Nanobody variants against a Flavobacterium rivuli protein

The target is the Protein NO VEIN C-terminal domain-containing protein from Flavobacterium rivuli.

Target sequence: MGDQKMTEDKAVLLLVNYLENRGWKIDGYCLGQTKGCDITANKNFENIKIEVKGSRAGDLSPTRKRKYFDRGQIKTHFGRAIVKILEDKYKNPACRVAIAHPFDNDIISAIGHLIPFLKKLEIEHFWIYEDGKIEHIC

Starting nanobody, numbered sequentially along the chain: QVQLQESGGGLVQAGGSLRLSCAASGSDVSKNMVTWYRQAPGKQREWVATMTKSGVIKYASSVEGRFTLSRDNAKNTVYLQMNSLKPEDTAVYYCNLLEGPSEYWGQGTQVTVSS

The two are predicted to dock like this:
């Protein structure tokens, strides 16, 4: 099958597009493996900071044996995102914080059951669909 | 049908400049996100710069301060001005347009920076 899972770059670009279409002003984003770079945006005096995860590494290398993240990697990346987001909330409690993932079966299987707990931590979530649909869970 | 045509590549000495163009047809550069990537032989494709439809521009750290992204909506073209070029900038440069969930790629233009 020629199924190509969403890269982090595409997920970032789709979500930036979604936010701009909903009237958010984009303050920042980055692509590639740039350390410490999130989507940041503002609307109506509210700020949001979003940690975006992909389903696979950036552009594929011919020498890489594994194209997609496995279950353990997905969980590890999710845990790191939660720690980072909680640190961001401590530094700026007024800023809304979120985590975003591609909507795919491996991510859903690995951490989908954990997403509802984000609400209890005041962490929002975005599901990013291949067709550009965005599901936002506040 | 969306098509992207890159141009402006070539051979230049280190410290020199080039201006790449990405001319689009079938889609408006002013209404979509346009990204430049580059790929050196045997290397992974690398992000260079992106412009959102609202004009927010971001650069990779390796090119920030040396490269400038701009667009001319009347010509439906995005430009990448590359100054202070280094041998490490040698690559095929690709234009990418994201229209909703759909990505479109140009064929690439070769940039070669000699020492």

All structures and effects on binding described here are computed predictions, and none comes from an experiment.

1. The mutation T52->P is made in CDR2 of the starting nanobody, which serves as the reference. T52 hydrogen-bonds to target E20 and rests against both E20 and Y29. Predicted binding is reduced. Proline keeps only the Y29 contact, and the nanobody shifts so that the backbone of its S54 and G55 bonds to E20. These bonds apparently do not make up for the lost threonine contacts.

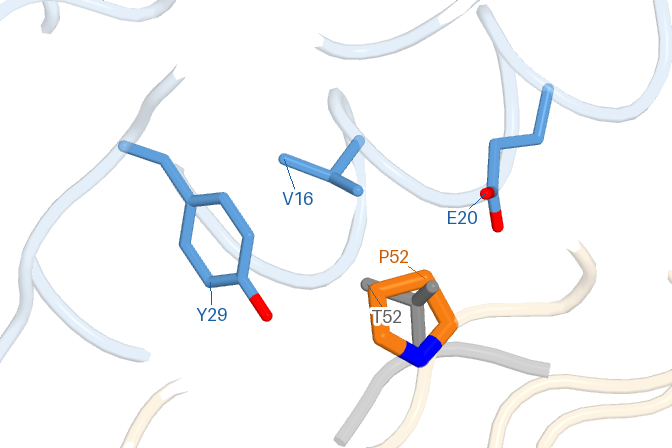
T52->P beside target V16, E20 and Y29, with the old side chain in gray, the new one in orange and target residues in blue. Only one of the repeated predictions is pictured each time, with dashes for its possible hydrogen bonds; the text goes by what most predictions agree on, which may be fewer bonds.

2. L98->V shortens a CDR3 side chain that lies against L13 in a target helix. The variant is predicted to bind much more weakly, and no reliable pose emerges. Valine is still hydrophobic, but it probably lacks the reach to cover the helix as leucine does.

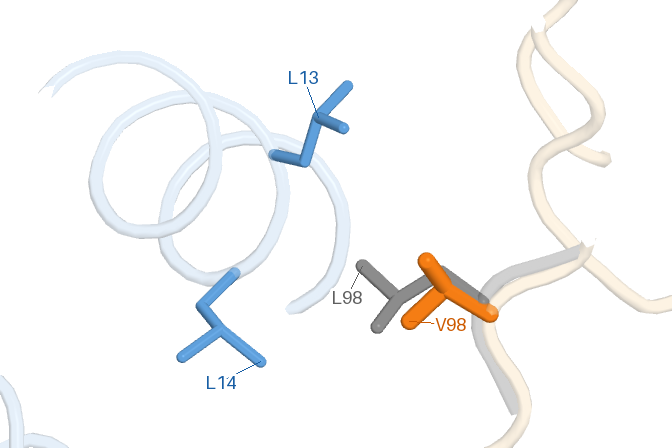
L98->V near target L13 and L14, with the variant laid onto the reference pose.

3. T50->I replaces a CDR2 threonine that touches Y29 in a target loop. The predicted effect is negative. The complex cannot be modelled with confidence, so there are no contacts to explain the loss, though the larger side chain may fit poorly in this arrangement.

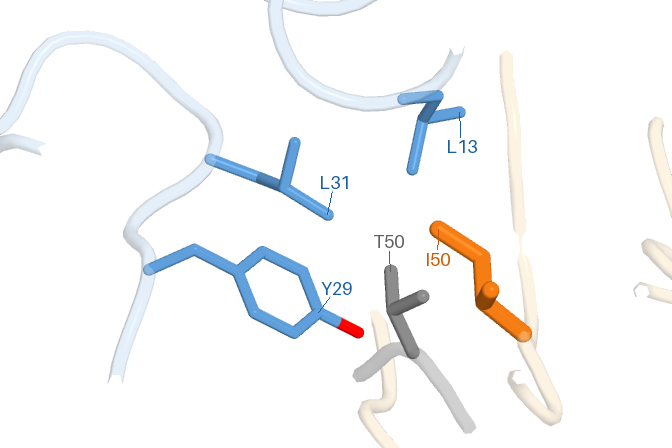
T50->I with target L13, Y29 and L31.

4. V56->D puts a charge in CDR2, where valine's backbone hydrogen-bonds to target Y29. Predicted binding is improved, and this variant becomes the reference. D56 makes a hydrogen bond to Y29, the pose shifts, and binder T52 no longer packs against target E20. Aspartate can accept hydrogen bonds through its side chain, which valine cannot, and this plausibly suits the position beside Y29.

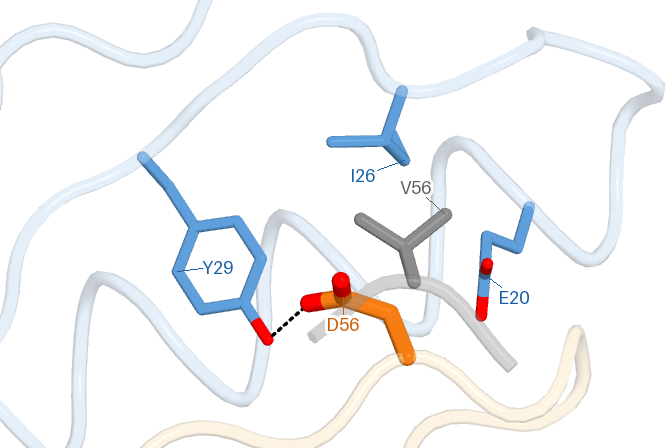
V56->D with target E20, I26 and Y29.

5. L98->I changes the branching of the CDR3 leucine, which in the new reference contacts target L14 and N17. A large predicted loss follows. Isoleucine sits against target L13 instead, and the nanobody moves. Binder Y37 gains a bond to target D9 and binder P101 reaches target K10 and D131, but the D56 bond to Y29, the K53 backbone bond to E20 and the T50 contact with L13 all disappear. Isoleucine and valine both branch close to the backbone, so shape seems to matter here as well as length.

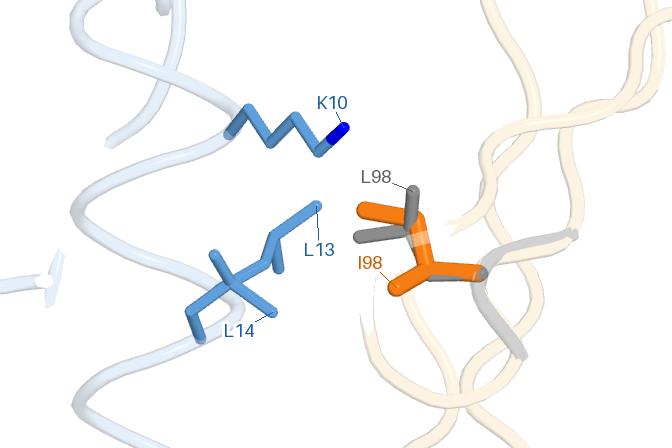
L98->I near target K10, L13 and L14, with the reference laid onto the variant's pose.

6. S54->Y places an aromatic ring in CDR2, where serine hydrogen-bonds to target E20. The mutation is predicted to weaken binding. Tyrosine leans on E20 and bonds to target N21. In the shifted pose, binder Y37, W47 and T52 pick up target D9, C30 and E20, respectively, while T50 loses L13, T52 loses Y29 and K53 loses its backbone bond to E20. The ring may be too bulky for the loop to sit well against the helix.

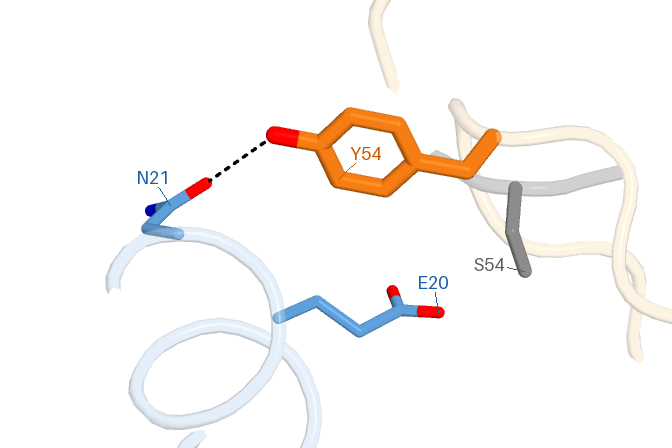
S54->Y beside target E20 and N21.

7. S54->F exchanges the same serine, with its bond to target E20, for phenylalanine. Predicted binding is sharply reduced, and the placement of the nanobody becomes uncertain. Phenylalanine has nearly the bulk of tyrosine but cannot hydrogen-bond to target N21, which may be why it fares worse.

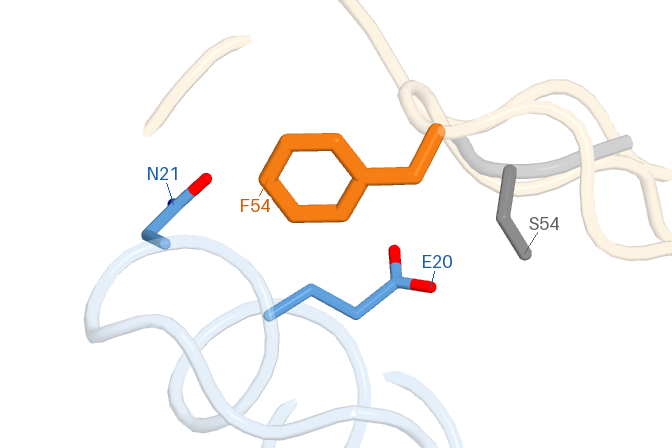
S54->F beside target E20 and N21.

8. T50->W enlarges a CDR2 residue that now lies against target L13. The predicted effect is strongly negative. No dependable pose is found, most likely because tryptophan needs more room than there is between the target's helix and its Y29 loop.

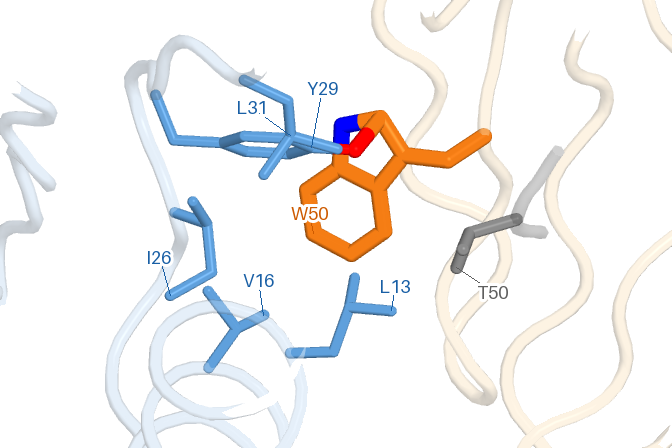
T50->W among target L13, V16, I26, Y29 and L31.

9. T50->I is tried again, this time with D56 present and the threonine touching target L13. Predicted binding is essentially unchanged, and the reference stays. Isoleucine keeps the L13 contact, while binder Y37 and W47 gain hydrogen bonds to target K10 and D9, and binder K58 meets target L31. These additions bring no net benefit. The same mutation gave a predicted loss in the starting design, so tolerance here appears to depend on the surrounding pose.

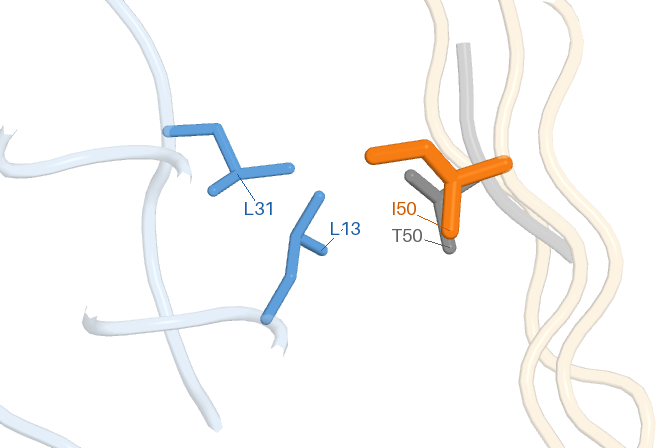
T50->I with target L13 and L31.

10. T35->V swaps a hydroxyl for a methyl group at a CDR1 position that only grazes target L13. The predicted effect is neutral, and the mutation is not kept. Valine makes fuller contact with L13, while binder Q44 loses touch with target D59. The two changes may offset each other, or both may matter little.

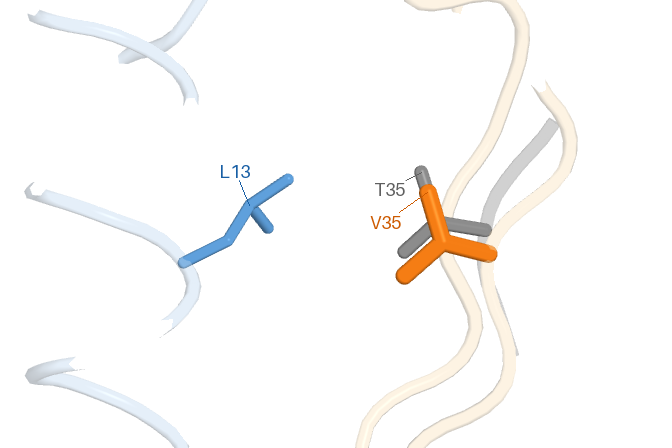
T35->V next to target L13.

11. K58->L replaces a CDR2 lysine that lies against target Y29. This variant is predicted to bind far more weakly and has no trustworthy pose. Lysine offers a long, flexible chain that can rest on an aromatic ring, along with a charged tip. Leucine is shorter, branched and neutral, and any of these differences could be responsible.

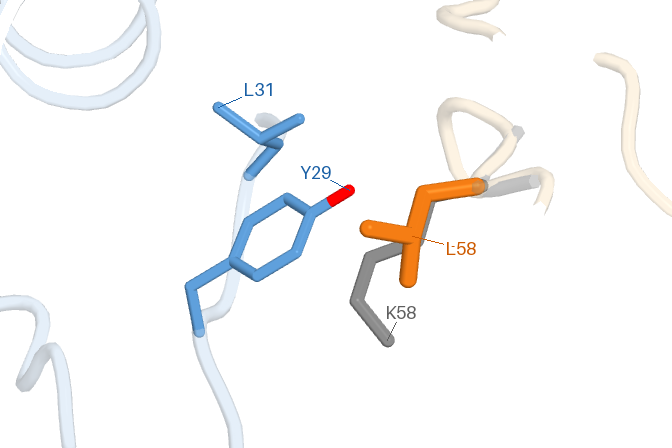
K58->L near target Y29 and L31, with the variant laid onto the reference pose.

12. E103->K reverses the charge of a CDR3 glutamate that forms a salt bridge with target K10. Predicted binding is greatly reduced, with no well-defined complex. The likely cause is that an attraction to K10 is replaced by repulsion between two lysines.

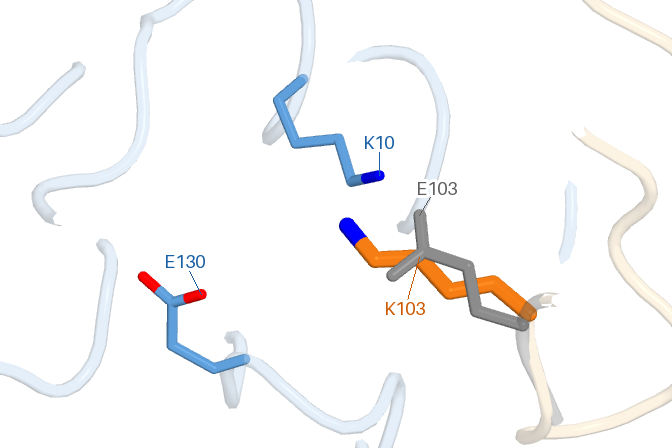
E103->K near target K10 and E130, with the variant laid onto the reference pose.

13. L98->N puts an amide in place of the CDR3 leucine that contacts target L14 and N17. The result is a large predicted loss, and the nanobody finds no convincing position. Asparagine branches at the same point as leucine but is smaller and polar, which suggests that the target's leucines need a hydrophobic partner as well as a matching shape.

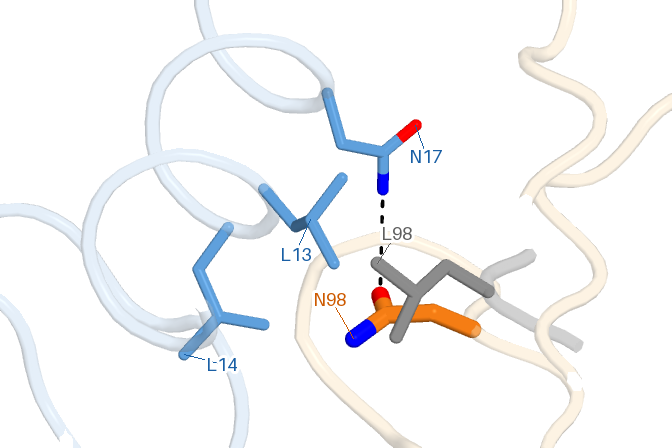
L98->N with target L13, L14 and N17.

14. E103->R substitutes arginine for the glutamate paired with target K10. It is predicted to weaken binding severely, and the pose is unresolved. Arginine and lysine give the same outcome despite their different shapes, pointing to the positive charge or the missing salt bridge as the cause.

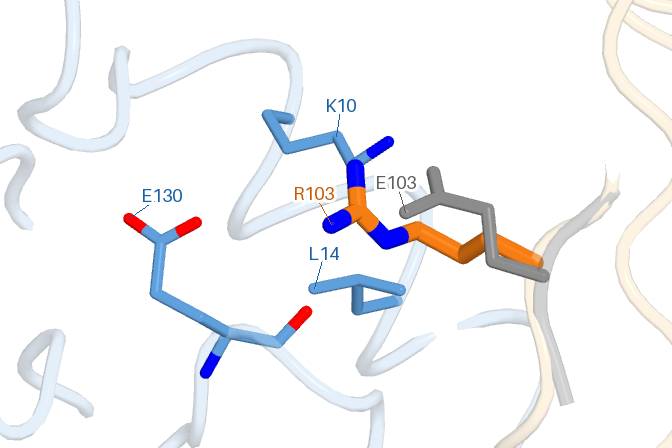
E103->R near target K10, L14 and E130, with the variant laid onto the reference pose.

15. T35->D introduces a carboxylate where the CDR1 threonine lightly brushes target L13. The predicted effect is heavily negative, and no reliable complex forms in the model. A charge next to a leucine would probably lose contact with water without gaining a partner.

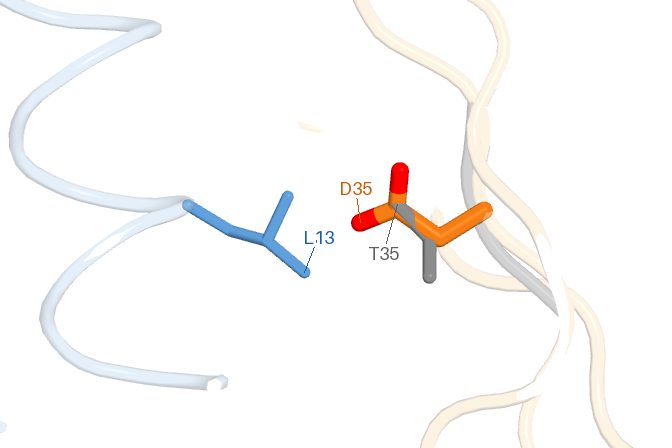
T35->D next to target L13, with the variant laid onto the reference pose.

16. T35->L gives that threonine's position, at the edge of target L13, a longer hydrophobic side chain. Predicted binding stays about the same, so the reference is retained. Binder L35 and L98 both contact L13, while T50 loses it. As the pose shifts, binder T52 trades target Y29 for E20, Q44 leaves D59, and D56 approaches the like charge of E20. The position seems to accept nonpolar residues, but contacts are redistributed with no overall advantage.

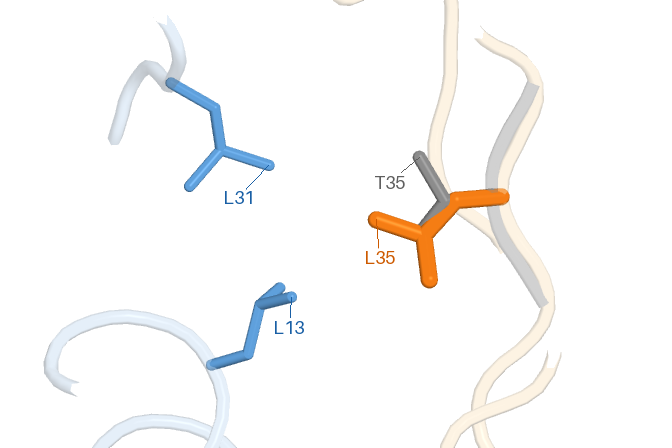
T35->L near target L13 and L31, with the reference laid onto the variant's pose.

17. T52->D adds another acid to CDR2, replacing a threonine that rests on target Y29. The variant is predicted to bind more weakly. D52 hydrogen-bonds to Y29, but D56 loses its own bond to that residue, and the new carboxylate lies close to target E20. Binder K53 gains contact with E20, K58 bonds to the Y29 backbone and the G100 backbone bonds to target N21. Repulsion from E20 probably outweighs these additions.

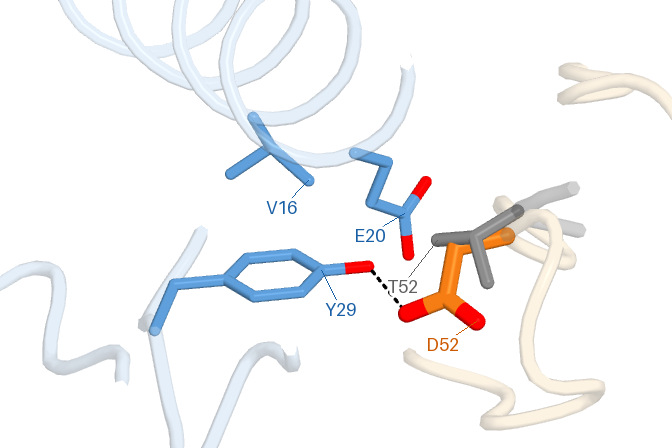
T52->D beside target V16, E20 and Y29.

18. S54->P places a proline in CDR2, removing the serine that hydrogen-bonds to target E20. The mutation is predicted to strengthen binding and is carried forward. Proline packs against E20 and the pose shifts. Binder Y37 bonds to target D9, W47 reaches C30 and T52 regains E20, while M33 loses N17, Q44 loses D59 and T50 loses L13. The same new contacts appear with tyrosine at position 54, so they cannot explain the improvement alone. Proline's compact ring may fit where aromatics do not, and it may also stiffen the loop in a useful shape.

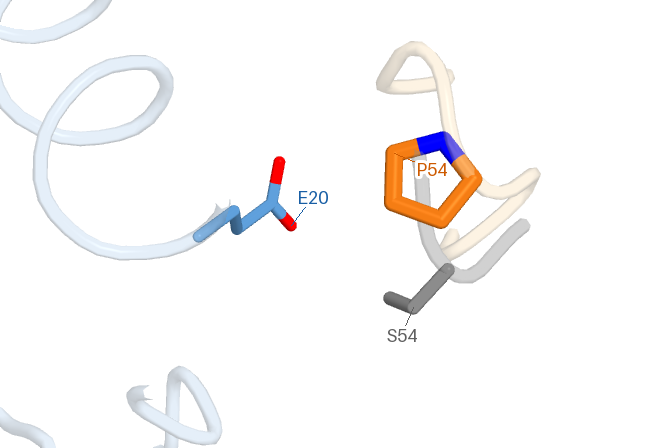
S54->P beside target E20.

The best design carries V56->D and S54->P. It is predicted to bind much more tightly than the starting nanobody, although confidence in its modelled interface is only moderate.

Final sequence: QVQLQESGGGLVQAGGSLRLSCAASGSDVSKNMVTWYRQAPGKQREWVATMTKPGDIKYASSVEGRFTLSRDNAKNTVYLQMNSLKPEDTAVYYCNLLEGPSEYWGQGTQVTVSS

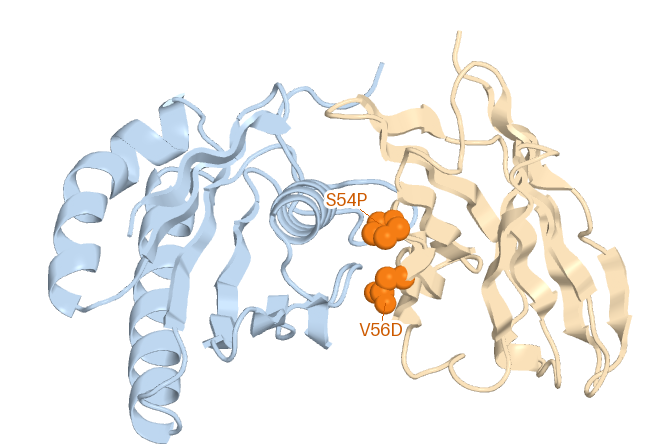
The final complex, with the target in pale blue, the binder in pale orange and the side chains that differ from the start as orange spheres.

The predictions favor a binder that covers the target helix from D9 to N21 and the neighboring loop around Y29. On the helix, binder L98 lies against K10, L13 and L14, and leucine is strongly preferred over valine, isoleucine or asparagine. Binder position 103 is best left acidic next to target K10. Binder M33 covers target L13 and V16, W47 covers Y29 to L31, Y37 bonds to D9, K53 bonds to N17 and P101 meets K10 and D131, though none of these binder positions is tested by mutation.

In CDR2, the favored residues are a small hydrogen-bonding threonine at 52 and a compact proline at 54, both against target E20, with aspartate at 56 and a long lysine at 58 against target Y29. D56 ends up near the like charge of E20 and no longer bonds to Y29, so the basis of its predicted benefit is uncertain. Binder position 35 accepts threonine, valine or leucine, and position 50 tolerates isoleucine once D56 is present. The predictions argue against positive charge at 103, aspartate at 35 or 52, proline at 52, leucine at 58, and large aromatic rings at 50 or 54.